# Mutating a nanobody against TsaE

The target was the bacterial tRNA threonylcarbamoyladenosine biosynthesis protein TsaE.

Target sequence: MTYETCIEIPFLSRCHQSTEGIGILVGSCLLETLAQGNRGSLVVGLIGPLGAGKTVLTCALSVALGVDRASIASPTFVLERNYLGKEPVRHFDLYRIEDPRQLVEMGFEEELDKRGVTVIEWAERSGRFLEMYERIEVHFEVLGEEVRRIVLRDFYQPSIIARCFGVETGVSSH

Starting nanobody, numbered sequentially along the chain: DVQLQESGGGLVQAGGSLRLSCAASGSIFSIYEMGWWRQAPGKEREFVARIIIDQLTKLADSVKGRFTISIDSAENTLALQMNRLKPEDTAVYYCFAKGYGDYWGQGTQVTVSS

In silico complex, binder last:
Amino acid sequence: MTYETCIEIPFLSRCHQSTEGIGILVGSCLLETLAQGNRGSLVVGLIGPLGAGKTVLTCALSVALGVDRASIASPTFVLERNYLGKEPVRHFDLYRIEDPRQLVEMGFEEELDKRGVTVIEWAERSGRFLEMYERIEVHFEVLGEEVRRIVLRDFYQPSIIARCFGVETGVSSH
Amino acid sequence: DVQLQESGGGLVQAGGSLRLSCAASGSIFSIYEMGWWRQAPGKEREFVARIIIDQLTKLADSVKGRFTISIDSAENTLALQMNRLKPEDTAVYYCFAKGYGDYWGQGTQVTVSS
Repeated sequence: MTYETCIEIPFLSRCHQSTEGIGILVGSCLLETLAQGNRGSLVVGLIGPLGAGKTVLTCALSVALGVDRASIASPTFVLERNYLGKEPVRHFDLYRIEDPRQLVEMGFEEELDKRGVTVIEWAERSGRFLEMYERIEVHFEVLGEEVRRIVLRDFYQPSIIARCFGVETGVSSH
Repeated sequence: DVQLQESGGGLVQAGGSLRLSCAASGSIFSIYEMGWWRQAPGKEREFVARIIIDQLTKLADSVKGRFTISIDSAENTLALQMNRLKPEDTAVYYCFAKGYGDYWGQGTQVTVSS
């Protein structure tokens, strides 16, 4: 089964701090979702060009999940880093992945099933792999030196982000 | 560490208007949501309005069409414009903000007389 229907929420980020704010927002929604107990594994894919703010957003998201900021480092050269916040956080960077079959060989499916939050920079490098999973995608477009368009696409059913914001037609009290 | 200070409350006759303000200071640059909650005597605190990343607004059904929420980015000030006030709008209004934590102001009293 593939997950292709989503709720989209666009943001215009005019500075580094606005991108950080979006990261905190997403992280807070994930933490609340894990605390409710019906989902144990959440996936976030970050999609966009080099320098778009993916690492800024990942850091903010991880800190919102309770990870010590000092422990966060880019996994671009090592593929994966693991952090412990209030829940486990697995931070992948697929920049150097050229063949999605490498993900199967490294056991990526098992990582996505583990409790906690998996955050994937350069998620477009997974090919169609992530389409088989409920996930949040964060799409970055560079519009200017500090200006980004950042679109959240939530493929969870029911939507995690829409529930957090109260934008679904279903009942959301806050 | 974020501090929120409300102002603009007071006594107004039904049908009148008030504008509440909330000044934010401290570590404000990572705040993604600001808004207003209110608490009437003997009732639980209830949601009024919020704004996310200066862009996405939500208002409680009971205040839609009467209240407007906005942020003045130059002054780091959240505002709630309250028009056509009713006695049932009488409450203490609390500014709130969300970032790495949840932050609340001390509240400002709004009293609407009939």

All structures and outcomes described here were computed, and no affinity was measured.

## CDR1 and CDR3 against the target's helices

The first mutant, F29L/Y32V/I52N/I53D, used the starting nanobody as its template. In CDR1, F29 had rested on target Q17, and Y32 on the helical residues G21, I24 and L25. In CDR2, I52 had touched target F165, and I53 had lain against F11, G21 and I22. The mutant was predicted to bind far less avidly than the template. No reliable binding pose emerged. Shrinking Y32 while putting polar and charged groups against a hydrophobic surface was probably costly, although no single mutation could be blamed.

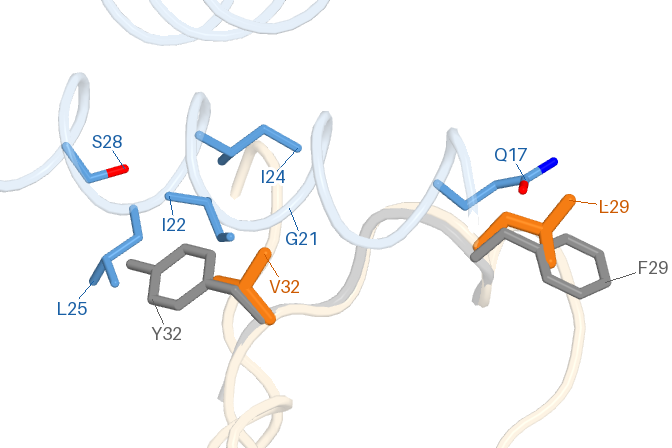
F29L and Y32V laid onto the template's pose near target Q17, G21, I24 and L25, with old side chains in gray, new ones in orange and target residues in blue. Here and below, any dashes link polar atoms that lie close in one sampled model; a bond that most other predictions lack is treated as absent in the text.

Y32W enlarged the ring that covered target G21, I24 and L25. With it in place, the nanobody was expected to bind more weakly. The model could not place the mutant with confidence. A glycine leaves a shallow hollow on a helix, and this one may have accommodated tyrosine better than the broader indole.

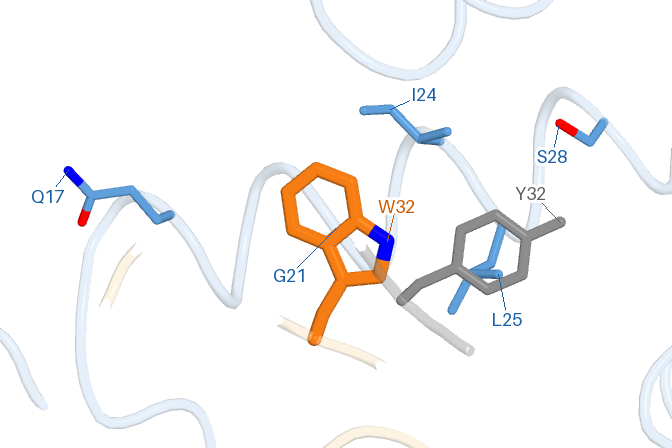
Y32W beside target G21, I24 and L25.

Y100A truncated a CDR3 tyrosine that had formed hydrogen bonds to target E20 and R69 and packed against I24, V63 and A64. This yielded a looser binder in the prediction. The complex had no dependable pose, plausibly because a methyl group could neither cover the hydrophobic patch nor reach the charged residues beside it.

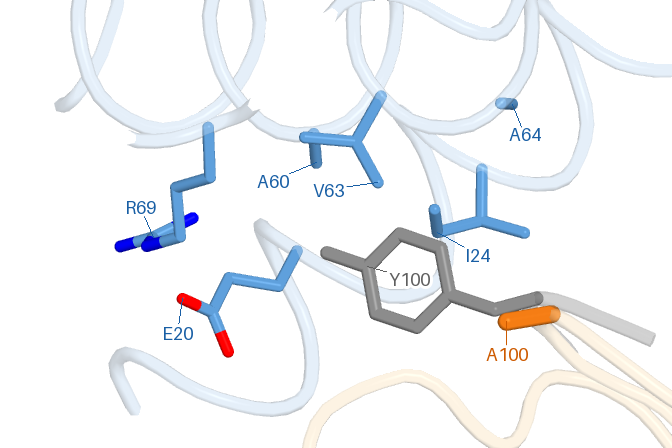
Y100A among target E20, I24, V63, A64 and R69.

Y32K put a flexible, charged side chain where the tyrosine had met target G21, I24 and L25. Following this mutation, predicted binding was greatly reduced. The binding mode again became uncertain. Lysine lacks a flat packing face, and these target residues offered nothing to compensate for burying its charge.

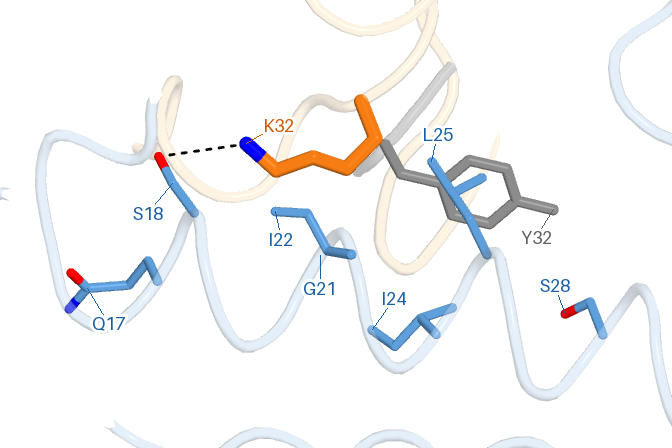
Y32K near target G21, I22, I24 and L25.

I28T altered a CDR1 residue that had no stable contact with the target. The mutant was predicted to bind about as well as the template and was not retained. Threonine made no lasting contact either, consistent with a position outside the interface.

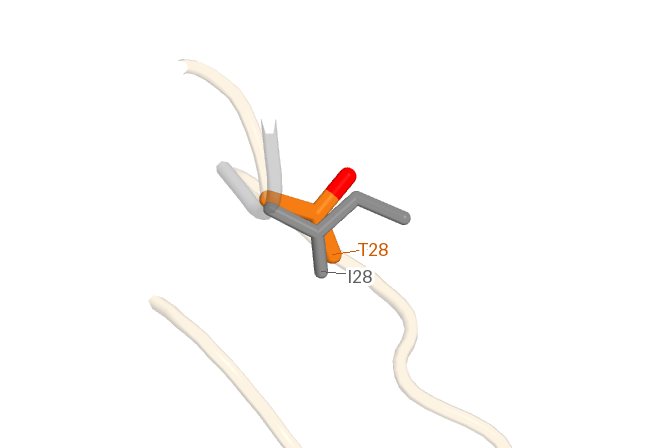
I28T, with no target residue near enough to be drawn.

K58Y/Y100R changed a CDR2 lysine that had only grazed target G166, along with the tyrosine that had linked E20 and R69 and covered I24, V63 and A64. With both mutations present, the nanobody was expected to bind less well. No convincing pose was found. Arginine might have paired with E20, but it also risked repulsion from R69 and was a poor substitute for an aromatic ring. The share due to K58Y remained unknown.

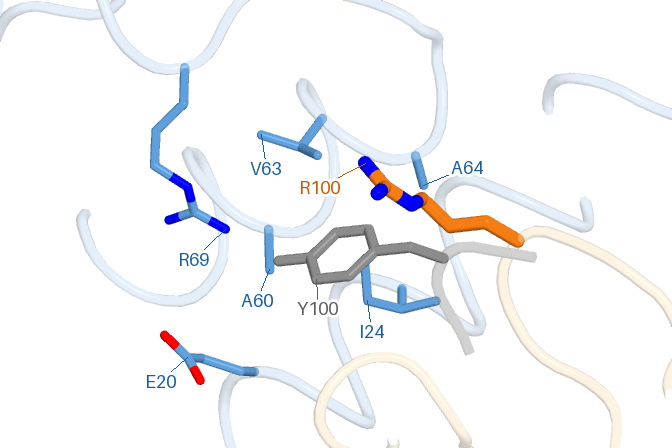
Y100R near target E20, I24, V63 and R69.

F29G removed the CDR1 side chain that had leaned on target Q17. It yielded a tighter predicted binder and became the new template. G29 merely brushed target Q17 and S18, so added contact did not explain the gain. A bulky hydrophobic ring may have been poorly suited to this polar spot, or glycine may have let the loop settle more comfortably.

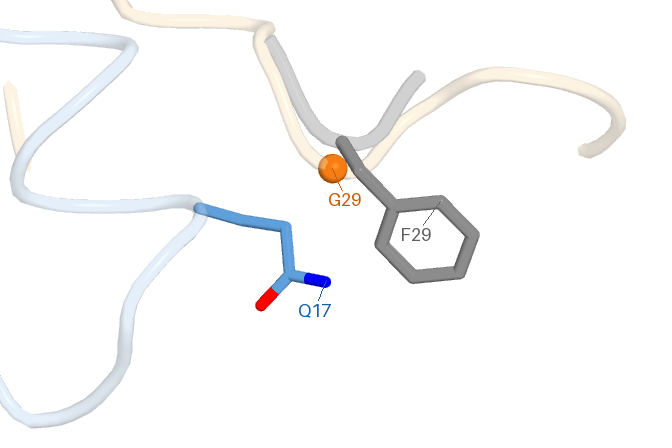
F29G beside target Q17.

## The CDR loops around the G21 helix

Y32W/R50K/I52D/I53K was built on the F29G template. There, Y32 had covered target G21, I24 and L25, and CDR2 residue R50 had donated a hydrogen bond to the backbone of F165. I52 had lightly touched target F11 and L25, while I53 had packed against F11, G21 and I22. Following these mutations, computed binding fell sharply. The model gave no trustworthy pose. Y32W had already been unfavorable alone, and charges at 52 and 53 probably clashed with the nonpolar surroundings. The effect of R50K could not be separated.

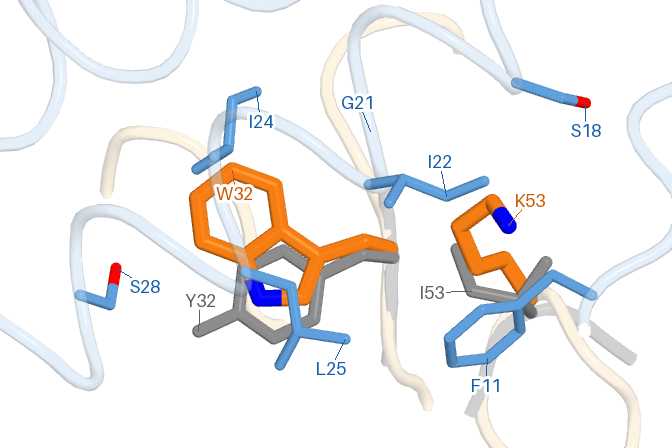
I53K and Y32W laid onto the template's pose near target F11, G21, I22, I24 and L25.

S30L replaced a small CDR1 residue that had sat against target E20. The mutant was predicted to bind less avidly than the template. Its position on the target was poorly defined. Leucine may have crowded the acidic side chain of E20, which also served as a hydrogen-bond partner for binder Y100.

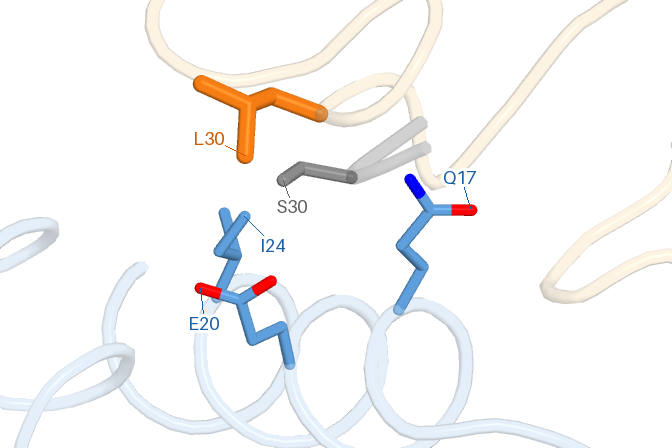
S30L near target Q17, E20 and I24.

G29L/I53F/G99F/Y100W added bulk to all three loops. G29 had skimmed target Q17 and S18, I53 had packed on F11, G21 and I22, and G99 had grazed I24. Y100 had hydrogen-bonded to E20 and R69 while contacting E20, I24 and V63. With these mutations in place, the nanobody was expected to bind more weakly.

The pose shifted. L29 made no stable contact, F53 added target S18 to its neighbors, and F99 still only grazed I24. W100 packed against E20, I24, A60 and V63 but lacked the tyrosine's hydrogen bonds. Elsewhere, binder K58 and K98 gained contact with target G166 and L25, respectively, and binder K64 formed a salt bridge with E168, while binder Q55 lost its packing on F11. The new contacts apparently did not repay what was lost, though no one mutation was isolated.

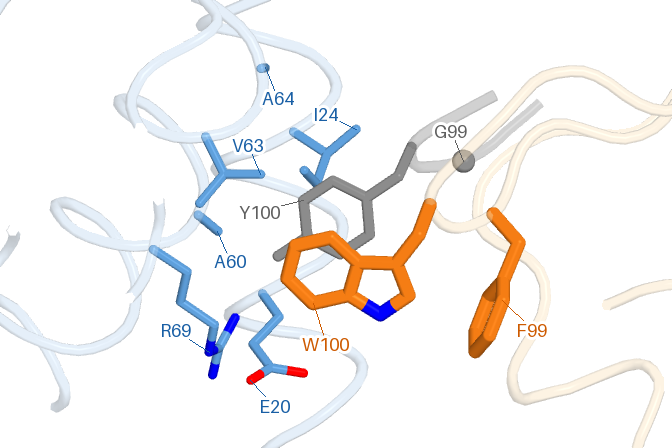
Y100W and G99F near target E20, I24, A60, V63 and R69.

S30G/Y32W changed the serine beside target E20 and the tyrosine over G21, I24 and L25. Applied to the template, the pair yielded a much looser predicted binder. No pose could be assigned reliably. The drop was larger than for Y32W alone, perhaps because consecutive glycines at 29 and 30 made CDR1 too flexible, but the two mutants had different templates.

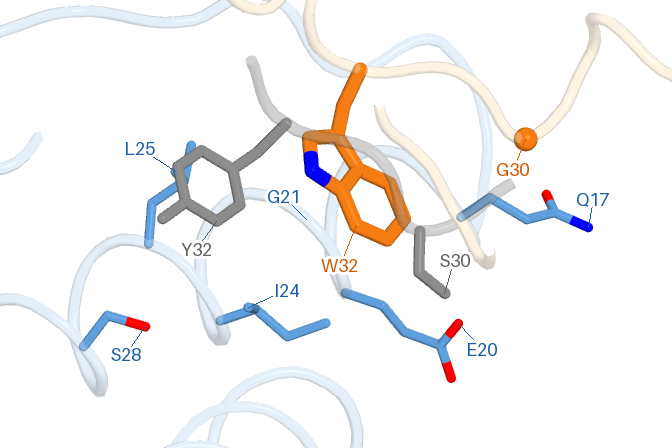
Y32W and S30G near target E20, G21, I24 and L25.

Y32F/R50W/Q55W/Y100R reached across the interface. Y32 had packed on target G21, I24 and L25, and R50 had bonded to the F165 backbone. Q55, in CDR2, had touched F11 and bonded to the L12 backbone, while Y100 had bonded to E20 and R69 and packed on E20, I24 and V63. Following these mutations, predicted binding was severely reduced. The model settled on no clear pose. Replacing several hydrogen-bonding residues at once was a likely cause, and the mutant did not reveal whether the conservative Y32F would be tolerated alone.

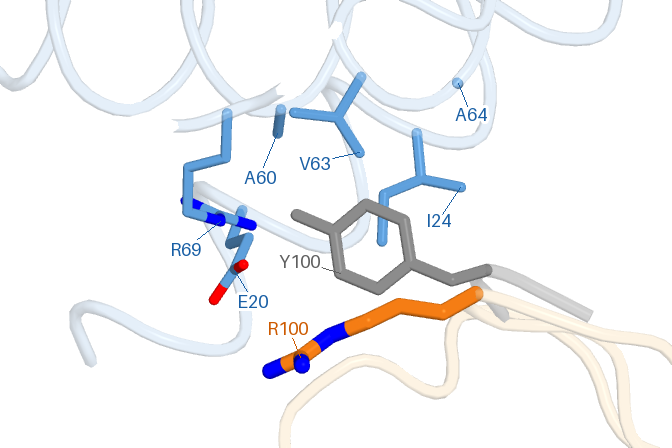
Y100R laid onto the template's pose near target E20, I24, V63 and R69.

## CDR2 and the strand carrying F11

L56Y changed a CDR2 leucine whose contact in this template was with target F11. The mutant was predicted to bind more avidly and took over as the template. Y56 spread across target I9, P10, F11 and F165 and formed a hydrogen bond to the P10 backbone. Tyrosine probably suited the site because it could both cover hydrophobic side chains and satisfy an exposed backbone group on the strand.

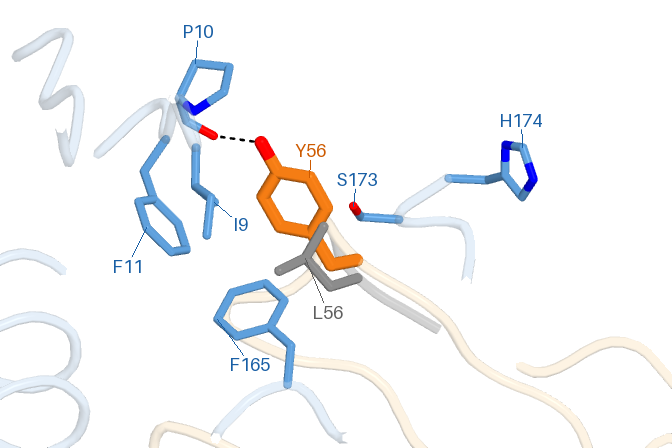
L56Y against target I9, P10, F11 and F165.

I31L/I53Q paired a change at a CDR1 position without stable target contact with a change to the isoleucine on target F11, G21 and I22. With both in place, the nanobody was expected to bind better, and both were carried forward. L31 remained out of steady contact, while Q53 kept F11 and I22 but lost G21. These contacts did not explain the improvement, and neither mutation was tested alone. They did suggest that position 53 could accept an uncharged polar side chain.

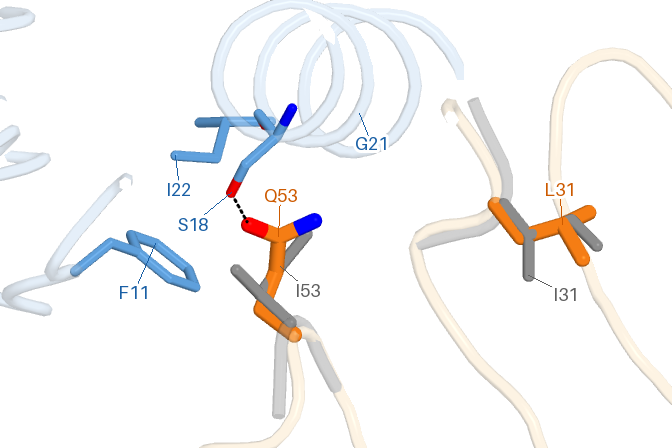
I53Q and I31L, shown with target F11, S18, G21 and I22.

D54E lengthened an acidic CDR2 residue that had no persistent contact with the target. It yielded a predicted binder equivalent to the template and was not adopted. Although the pose moved, E54 found no stable partner, which probably explained why the extra methylene mattered little.

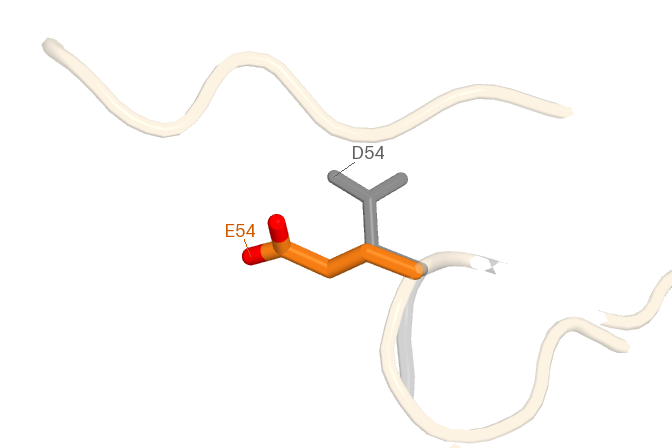
D54E, with no target residue within drawing distance.

Q55S/Y56L shortened two neighbors along the strand. Q55 had packed on target F11 and L12 and bonded to the L12 backbone, and Y56 had covered I9, P10, F11 and F165 and bonded to the P10 backbone. Following the pair of mutations, modelled binding was greatly reduced. S55 made only a glancing contact with F11, while L56 retained I9, F11 and F165. Neither residue now formed a hydrogen bond to the strand, a loss that the remaining hydrophobic packing seemed unable to offset.

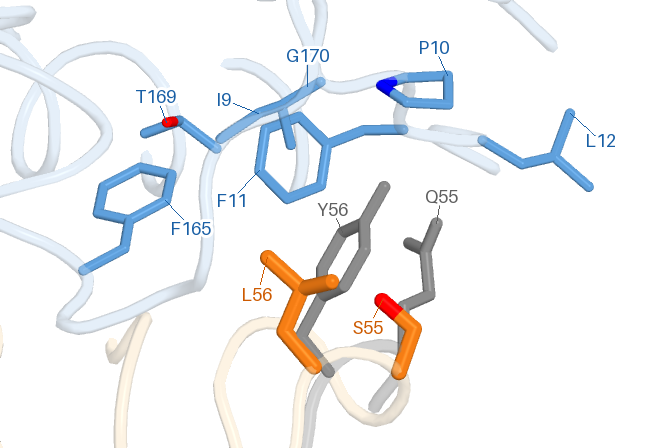
Y56L and Q55S along target I9, P10, F11 and L12, with F165 nearby.

Y56I changed only the tyrosine that had contacted target I9, P10, F11 and F165 and bonded to the P10 backbone. The mutant was predicted to bind far less avidly than the template. I56 touched just F11 and F165. The shorter, nonpolar side chain had given up I9 and the hydrogen bond to P10, which probably accounted for the decline in this setting.

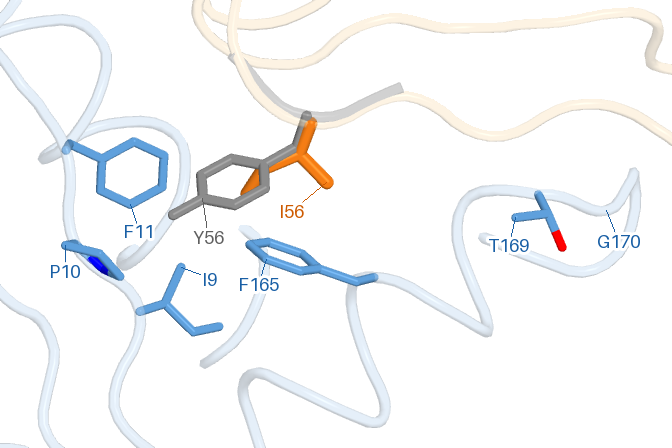
Y56I near target I9, P10, F11 and F165.

I28T/I52L/Q53M/Y56I combined two previously tested mutations with two new ones. I28 had made no stable contact, I52 had rested on target F165, and Q53 on F11 and I22. Y56 had covered I9, P10, F11 and F165, with its hydrogen bond to the P10 backbone. With all four mutations in place, the nanobody was expected to bind better, and this mutant became the template.

T28 stayed clear of the target. L52 reached L25 as well as F165, M53 packed on F11, G21 and I22, and I56 contacted I9, F11 and F165. Binder Q55 switched its backbone hydrogen bond from target L12 to P10, and binder S30 lost contact with E20. Since I28T alone had been neutral and Y56I alone strongly unfavorable, the changes at 52 and 53 probably reseated the loop, improving its packing and letting Q55 take over the bond to P10. Their separate contributions were not resolved.

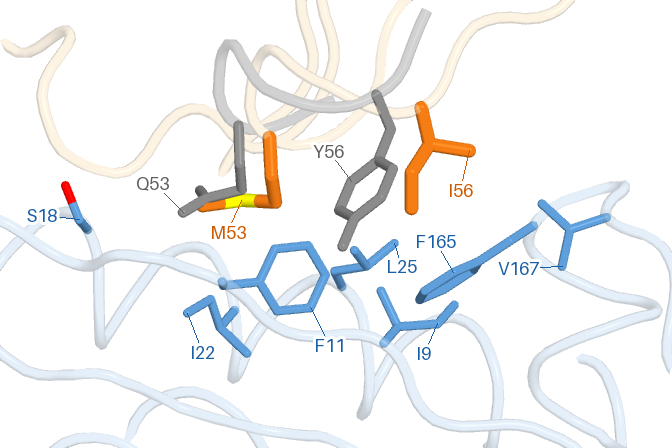
Y56I and Q53M near target I9, F11, I22 and F165.

## The interface as a whole

That mutant was the best design overall. It differed from the starting nanobody by I28T/F29G/I31L/I52L/I53M/L56I, had a confidently modelled interface and was predicted to bind far better.

Final sequence: DVQLQESGGGLVQAGGSLRLSCAASGSTGSLYEMGWWRQAPGKEREFVARILMDQITKLADSVKGRFTISIDSAENTLALQMNRLKPEDTAVYYCFAKGYGDYWGQGTQVTVSS

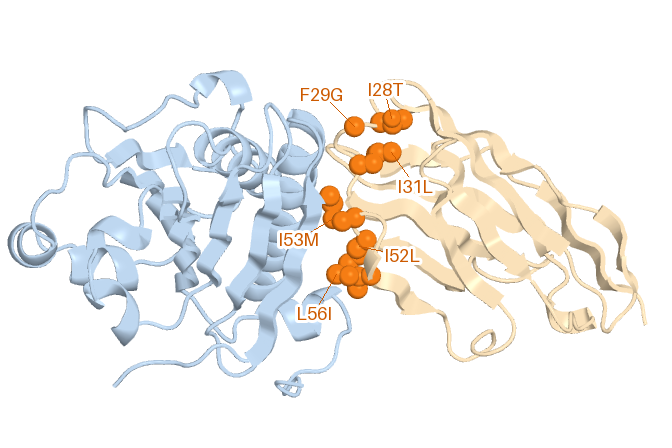
The whole final complex, with the target in pale blue, the nanobody in pale orange and side chains that differ from the start as orange spheres.

The predictions favored two tyrosines against the target's helices. Binder Y32 covered G21, I24 and L25, where tryptophan and lysine were each unfavorable. Binder Y100 packed on I24, A60 and V63 while hydrogen-bonding to E20 and R69, and no mutant that replaced it matched its template. Nearby, glycine was preferred to phenylalanine at binder position 29, and serine to leucine at 30. Positions 28 and 54 tolerated the modest changes tried.

In CDR2, the predictions favored uncharged, largely hydrophobic side chains over target I9, F11, I22, L25 and F165, with L52, M53 and I56 the best combination found. They also favored hydrogen bonds to the target's backbone, from binder R50 to F165 and from position 55 or 56 to the strand around P10. Isoleucine at 56 was favored only alongside other changes, and tyrosine did much better without them. The features to avoid, as far as these predictions went, were charge against the hydrophobic surface, extra bulk at 30 or 32, and the loss of a hydrogen bond with nothing to take its place.